The target is NTP pyrophosphohydrolase MazG-like domain-containing protein.

Target sequence: MHLKFKHLLEISAKLRAEGGCPWDREQTLETMRPLVLNEAQELSEAIEHARSAPTKKNIENIEEEIGDVLFCLIMISQIAREKGHFDIGTVLEKNARKLISRHTWVFGDDKAETAEEALALWKKNKQKEK

Starting minibinder: HNHGGDYSNLTPEEIRRLRKRIRRVKRSMKALKRMIAEAEQAGDRERAERLKRFYRVSEEYLRQLREMLREAEQ

Folding the sequences together gives this model.
């Protein structure tokens, strides 16, 4: 799994490198806006189609649309890295730290047996970050 | 992503991917027209010119993709 994700990162970099795809090379953070929105909409529609008609083909289409959304996110991260803003590694690290720190009944010593208890802890933990 | 050469021998899956790529470029170009109009209305000439340049790159790319599809379907 981790090697396949790294392969997508390498593909994204190659598409933008010299000799890559002229269209992908000219993408900016701004031009990625409509692309990522379109792919997110396609994934949302694929999920609804599979709910209403759970055929093998409709399920497989969800898998394809997840890949397309992932590619857009990877490309945005690649462009950001080229501009010196951040890279996919810091995106993943920061999000993982946030999720762990807020879910202390999963990753820490707190207890929550109901949704109400979990939400209260989540709010408390989020507030500590301020 | 496909460049150069003879496209008359694409597999059915490659043709499906080519059609999907064409649709994606077309949707991007439609959004670019709106973004260009917004930039012009806001008086942001630098932004408008950057978006217009990308629109022209997208036109050329779309032209190439359509040619590949025509050859594949002959």
């Amino acid at each position: 799994m981790h090697l396949k994700f790294k392969h997508l990162l390498e593909i994204s970099a190659k598409l933008r490198a010299e000799g890559g795809c002229p269209w992908d090379r000219e993408q900016t953070l701004e031009t990625m806006r409509p692309l990522v929105l379109n792919e997110a909409q396609e994934l949302s529609e694929a999920i609804e189609h599979a709910r209403s008609a759970p055929t093998k083909k409709n399920i497989e289409n969800i898998e394809e649309e997840i890949g397309d959304v992932l590619f857009c996110l990877i490309m945005i991260s690649q462009i950001a890295r080229e501009k010196g803003h951040f890279d996919i590694g810091t995106v993943l690290e920061k999000n993982a730290r946030k999720l762990i720190s807020r879910h202390t009944w999963v990753f820490g010593d707190d207890k929550a047996e109901t949704a109400e208890e979990a939400l209260a802890l989540w709010k408390k933990n989020k507030q500590k970050e301020k | 992503h496909n460049h150069g050469g003879d496209y008359s021998n694409l597999t059915p899956e490659e043709i499906r991917r080519l059609r999907k790529r064409i649709r994606r470029v077309k949707r991007s170009m439609k959004a670019l027209k709106r973004m260009i109009a917004e930039a012009e209305q806001a008086g942001d000439r630098e932004r408008a010119e950057r978006l217009k340049r990308f629109y022209r790159v997208s036109e050329e790319y779309l032209r190439q993709l359509r040619e590949m599809l025509r050859e594949a379907e002959q």

Every binding outcome here came from scoring the interface of a predicted structure, so neither the structures nor the outcomes were measured.

The first variant carried S28F, in the binder's first helix, and was expected to enhance affinity. Serine had only grazed target W23 and L35, whereas phenylalanine packed against both and reached T31 and P34 as well. Binder M35 gained a contact with target T31, while binder R47 and L51 lost their packing on target E30. The ring probably filled a largely nonpolar patch that serine was too small to cover. This variant became the reference.

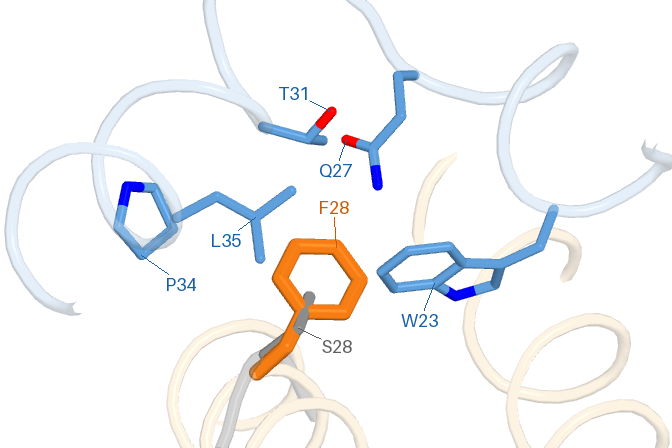
S28F beside target W23, Q27, T31, P34 and L35, with the old side chain in gray, the new one in orange and target residues in blue. Here and below, any dashes link polar atoms that lie close in one sampled model; only those that persist from model to model count as bonds in the text.

K20N and V25W, both in helix 1, were strongly disfavored by the calculation. In the reference, K20 formed salt bridges with target E64, E65 and D68, and V25 rested against target W23. The variant could not be placed reliably, so its contacts were unknown. Removing a positive charge from an acidic cluster and crowding the target's tryptophan were both plausible causes. Neither edit was kept.

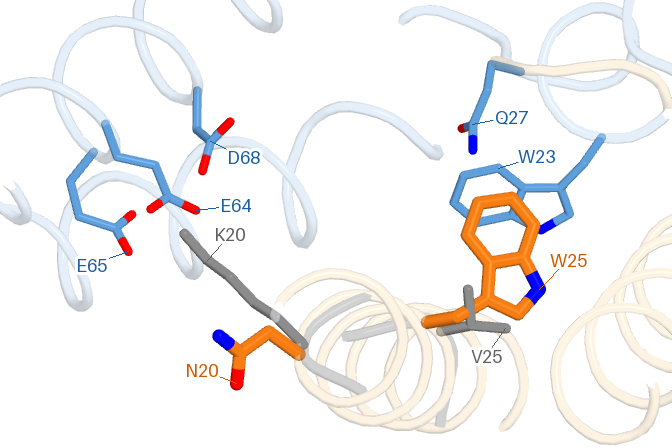
K20N and V25W laid onto the reference pose, near target W23, Q27, E64, E65 and D68.

The combination of H3N, A31V and F54N was predicted to improve binding. Position 3, in a loop, made no lasting target contact in either form. In helix 1, valine sat on target P34 as alanine had. In helix 2, F54 had lain across target W23, E26, Q27 and T31, while N54 kept the E26 contact and hydrogen bonded to Q27. Binder R53 also gained packing and a salt bridge with target E26, and binder R47 regained its packing on target E30. A small amide may have suited this polar edge, though no edit could be credited individually. All three entered the reference.

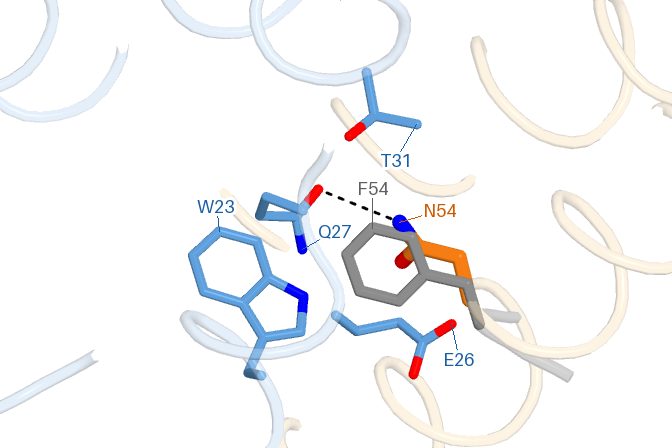
F54N with target W23, E26, Q27 and T31.

Pairing F28Y with R53E was expected to reduce affinity sharply. Tyrosine retained the ring's packing on target W23, T31, P34 and L35 and made a hydrogen bond to Q27. In helix 2, R53E replaced a salt bridge to target E26 with two neighboring negative charges. Binder N54 also lost its hold on target E26 and Q27, settling against T31. Charge repulsion was a likely contributor, and the new hydroxyl may have competed with the binder's asparagine for target Q27. The reference stood.

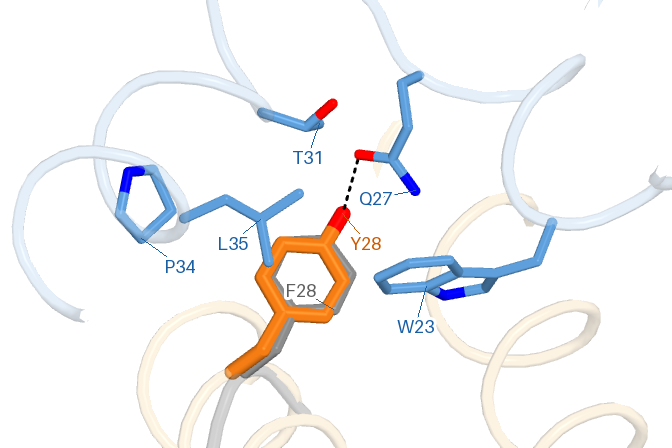
F28Y among target W23, Q27, T31, P34 and L35.

On its own, N54L was disfavored by the calculation. Leucine packed against target E26, Q27 and T31 but could not make asparagine's hydrogen bond to Q27, and binder F28 lost its contact with that same glutamine. This suggested that a polar partner for target Q27 was worth more here than added nonpolar surface. N54 stayed.

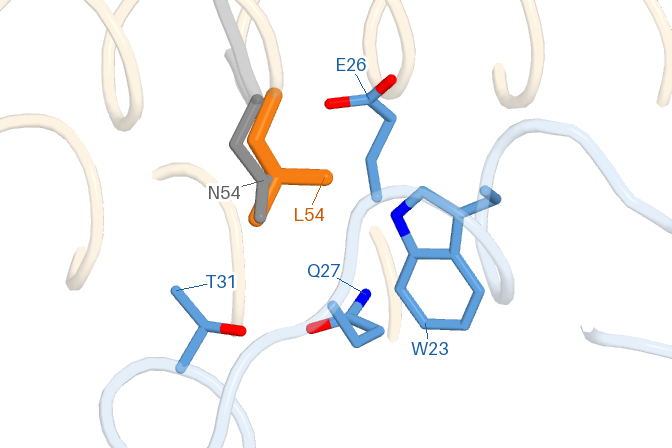
N54L next to target W23, E26, Q27 and T31.

Restoring two starting residues with F28S and N54F was predicted to impair binding severely. Serine held on to only target L35 out of the patch that F28 had covered. F54 spread over target W23, E26, Q27 and T31 again, at the cost of the hydrogen bond, and binder R53 and V57 lost packing on target E26 and P22, respectively. A ring at 54 apparently could not stand in for a ring at 28, and both edits were dropped.

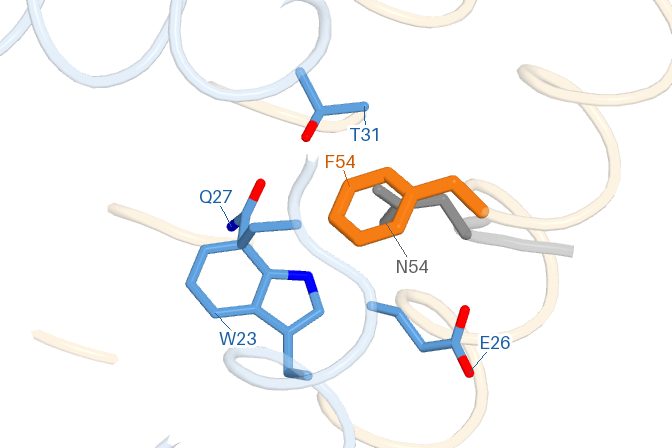
N54F alongside target W23, E26, Q27 and T31.

A variant with F28Q, V31I and N54L was expected to reduce affinity. Glutamine still touched target L35, but traded the rest of the ring's packing for hydrogen bonds to W23, Q27 and the backbone of T31. I31 stayed on target P34, and L54 again lacked the hydrogen bond to target Q27. Since N54L alone had been similarly disfavored, the effect of the other two edits was unclear. Glutamine's polar contacts may have partly made up for the missing ring. The reference was unchanged.

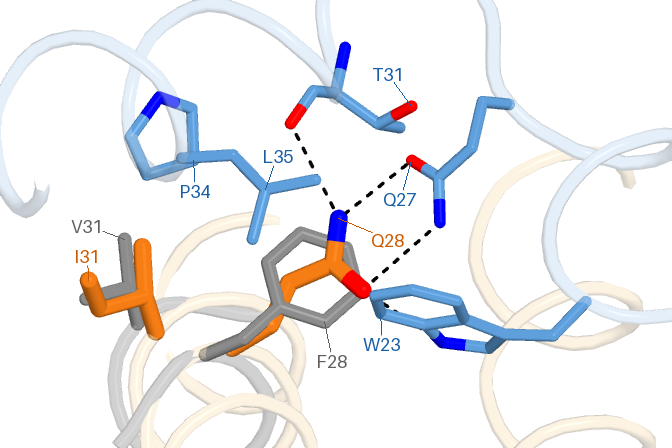
F28Q and V31I with target W23, Q27, T31, P34 and L35.

The calculation strongly disfavored F28Y, N54A and V57I together. Y28 again covered the nonpolar patch and hydrogen bonded to target Q27. Alanine at 54 lost asparagine's bond to that residue and only brushed target E26 and T31. In helix 2, I57 kept valine's contacts with target W23 and E26 but not P22. The cost could have come from thinner contact along this helix, from fitting a hydroxyl into the interface, or from both. None of the edits was retained.

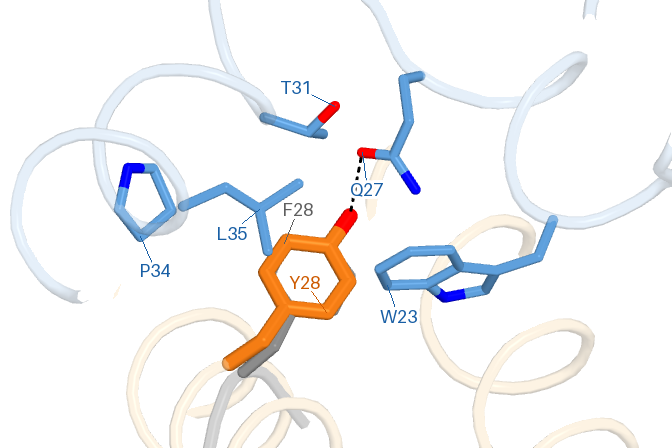
F28Y facing target W23, Q27, T31, P34 and L35.

K20N, R53Y and S58W were predicted to impair binding greatly. The reference used K20 for salt bridges to target E64, E65 and D68, R53 for one to target E26, and S58 for a hydrogen bond to target W23. No dependable bound arrangement emerged for the variant. It had lost two positive charges facing an acidic surface and gained a bulky ring in place of a small serine, and either change could have been responsible. It was set aside.

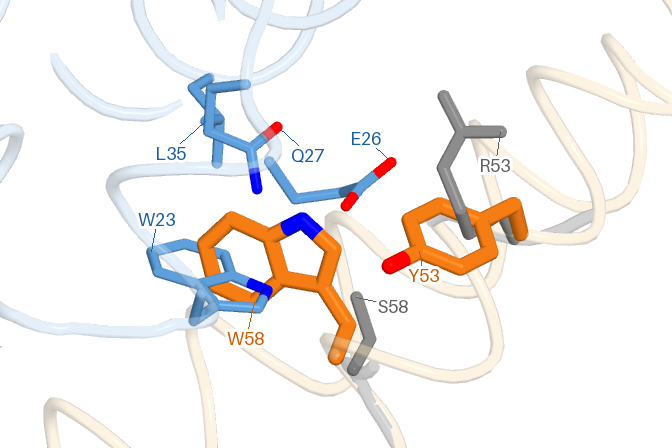
S58W and R53Y superimposed on the reference pose, with target W23, E26, Q27 and L35.

For R23K, N54D and Y61V, a large reduction in affinity was expected. Beforehand, binder R23 had paired with target E42, N54 had hydrogen bonded to target Q27, and Y61 had leaned on target W23. The variant's position on the target was too uncertain to read new contacts. Aspartate may have been repelled by target E26, and valine offered the tryptophan less surface than tyrosine had. The reference remained in place.

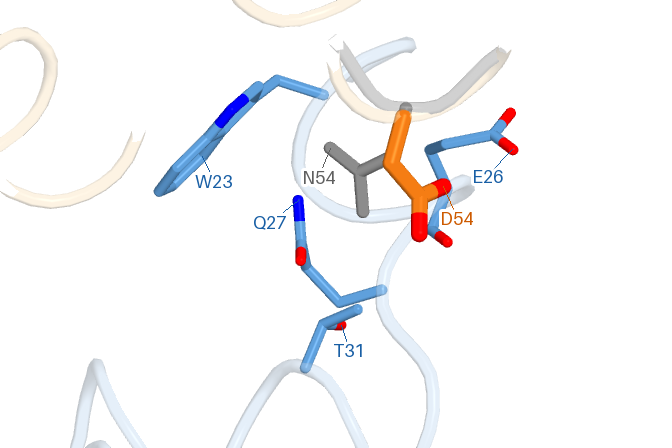
N54D overlaid on the reference pose, near target W23, E26, Q27 and T31.

L32I in helix 1 with Y61T in helix 2 was disfavored by the calculation. Isoleucine packed against target T31, which leucine had scarcely reached, and threonine still touched target W23. Binder F28, however, lost its contact with target Q27. A small side chain at 61 may have covered the tryptophan less well, or isoleucine may have nudged the nearby F28 ring. Neither edit was carried forward.

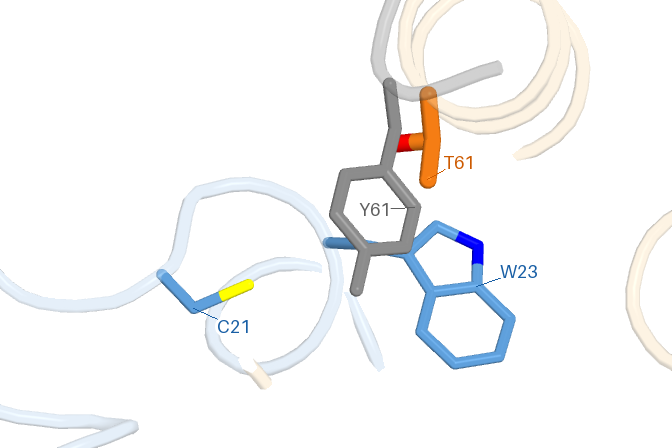
Y61T beside target C21 and W23.

The single edit F28S was expected to reduce affinity substantially. Packing from this position on target W23, Q27, T31 and P34 disappeared, leaving only L35. New contacts from binder L51 to target E30 and from binder N54 to target T31 did not compensate. With no other edit involved, this was direct support for F28 as a central anchor in the modelled interface, and the phenylalanine was kept.

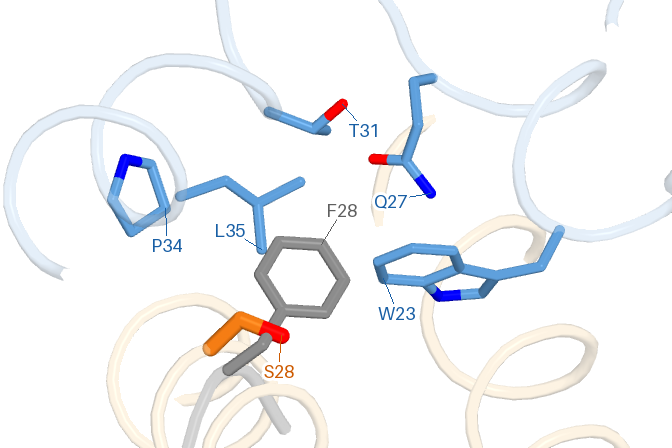
F28S with target W23, Q27, T31, P34 and L35.

R50L, in helix 2, left predicted binding essentially unchanged. Arginine and leucine each made only glancing contact with target E26. The arginine had formed no salt bridge with the target, which probably explained why its charge was dispensable even near an acidic surface. The reference kept R50.

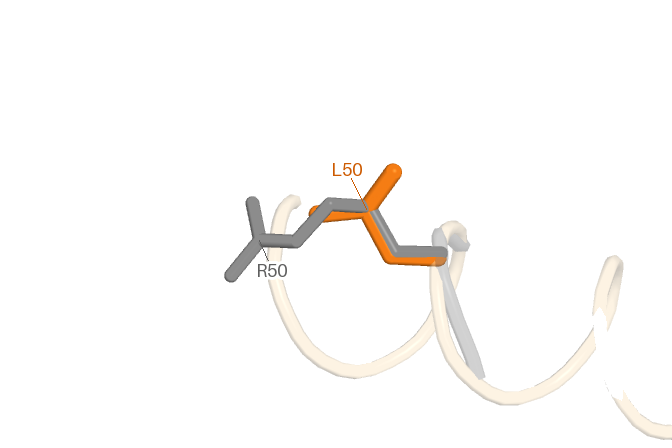
R50L, with no target residue close enough to be drawn.

The calculation was likewise indifferent to M35L, in helix 1. Methionine had packed on target E30, whereas leucine only skimmed E30 and R33. That packing seemed to contribute little, as might be expected of a nonpolar side chain against a charged surface. M35 stayed in the reference.

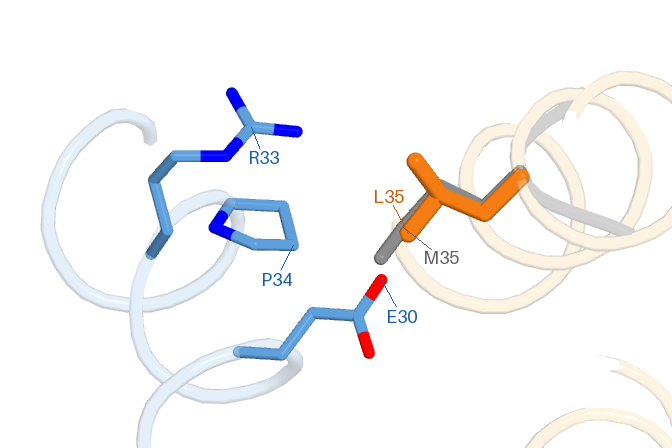
M35L near target E30, R33 and P34.

Together, F28N and M35E were predicted to impair binding markedly. Asparagine, like serine, reached only target L35, and it made none of the hydrogen bonds seen with the longer glutamine. E35 gained a salt bridge to target R33 but sat close to the negative charge of target E30. Binder R21 picked up a contact with target W23. Given the F28S result, losing the ring was probably enough to account for the decline, leaving the effect of M35E unresolved. Both edits were discarded.

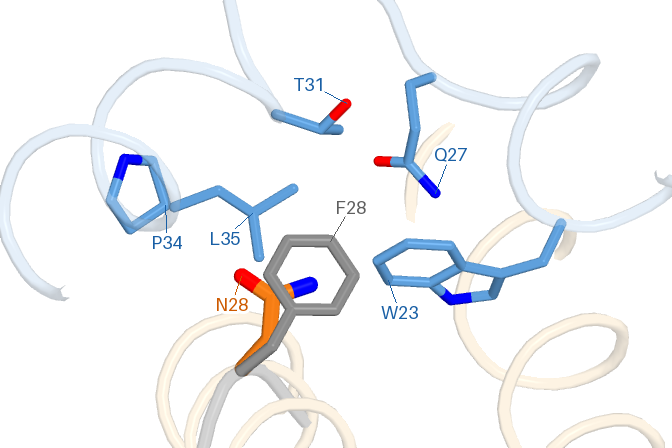
F28N among target W23, Q27, T31, P34 and L35.

R16H and R21Q, both in helix 1, were favored by the calculation. Histidine replaced arginine's salt bridge to target E64 with a hydrogen bond, while position 21 remained at the fringe of target W23. Binder K20 added a salt bridge to target E42, and binder R24 shifted its packing from target E39 to L35. Removing two charges from a very basic helix may have let the remaining ones settle better, but the contacts did not clearly explain the gain or assign it to either edit. This variant became the reference.

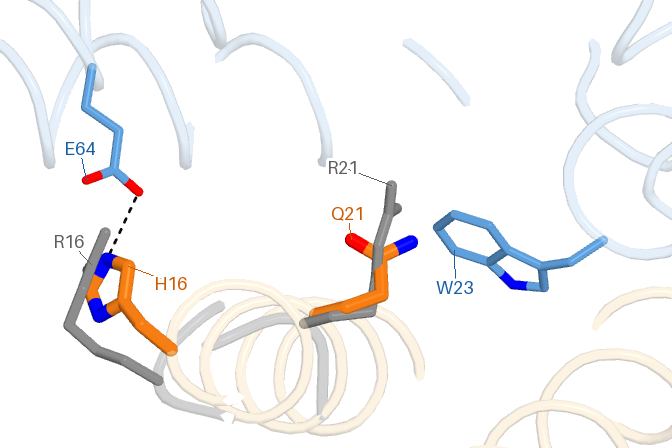
R16H and R21Q with target W23 and E64.

A variant combining H16R, M35F and Y61E was expected to reduce affinity greatly. R16 restored the salt bridge to target E64, and binder R24 moved its packing back from target L35 to E39. F35 lay on target P34 instead of E30. E61 still touched target W23 but lost tyrosine's contact with C21. Exchanging an aromatic ring for a negative charge against an acidic target was a plausible liability, although the three effects could not be separated. The reference held.

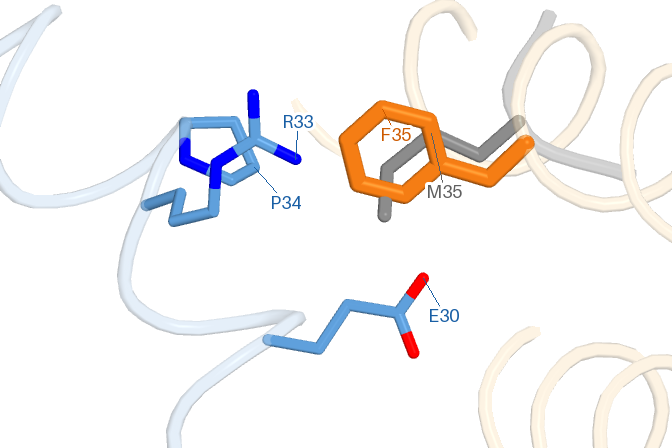
M35F beside target E30, R33 and P34.

R24K with N54Y was heavily disfavored by the calculation. R24 had packed on target L35 while bridging to E39 and D68, and N54 had supplied the hydrogen bond to target Q27. The prediction gave no trustworthy placement for this variant. Lysine kept the charge but may have been unable to span two carboxylates as arginine's broad tip did, while tyrosine may have been too large for the asparagine's role. Neither edit was adopted.

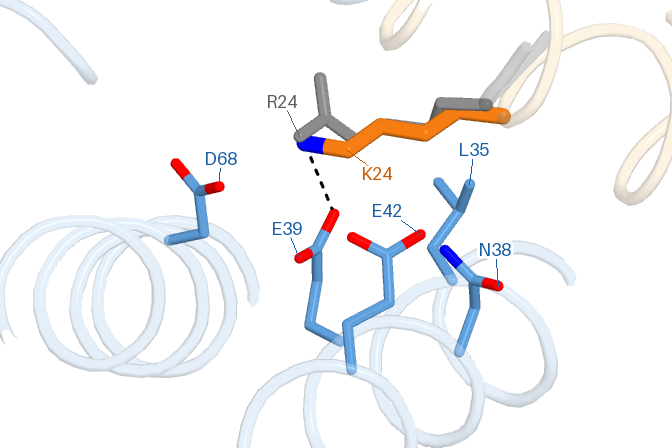
R24K laid onto the reference pose, with target L35, N38, E39, E42 and D68.

The best design overall carried H3N, R16H, R21Q, S28F, A31V and F54N. It was predicted to bind far better than the starting minibinder, and its interface was modelled with confidence.

Final sequence: HNNGGDYSNLTPEEIHRLRKQIRRVKRFMKVLKRMIAEAEQAGDRERAERLKRNYRVSEEYLRQLREMLREAEQ

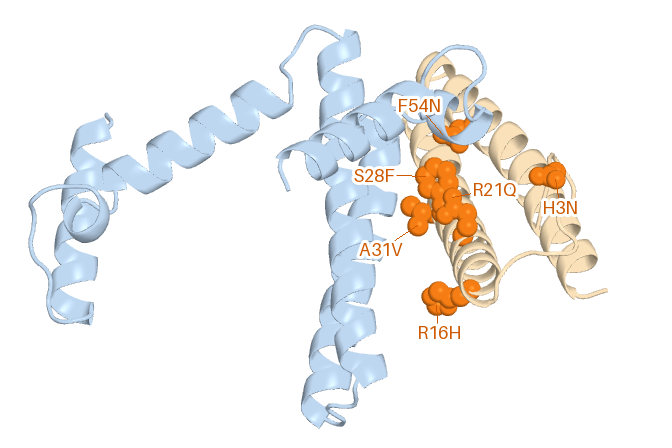
The whole final complex, with the target in pale blue, the binder in pale orange and side chains that differ from the start as orange spheres.

The predictions favored a binder with a nonpolar anchor flanked by well-placed polar and positive groups. The clearest preference was for phenylalanine at binder position 28, covering target W23, Q27, T31, P34 and L35. Around it, binder V25, V57 and Y61 packed against target W23, binder S58 hydrogen bonded to that tryptophan, and binder V31 rested on target P34. At binder position 54, asparagine with its hydrogen bond to target Q27 was preferred over leucine.

Basic side chains met the target's acidic surface in the favored design. Binder R17, K20, R24 and R27 in helix 1 engaged the cluster of target E39, E42, E64, E65 and D68, while binder R47 and R53 in helix 2 paired with target E30 and E26. Placement appeared to matter more than total charge, since the arginines at 16 and 21 could be replaced together with a predicted gain. Binder positions 35 and 50 each tolerated leucine.

The calculations argued most directly against serine at 28 and leucine at 54. On the less certain evidence of combined edits, they also argued against asparagine or tyrosine at 28, replacing binder K20, R24, R53 or Y61, putting tryptophan at 25 or 58, and placing acidic side chains next to target E26.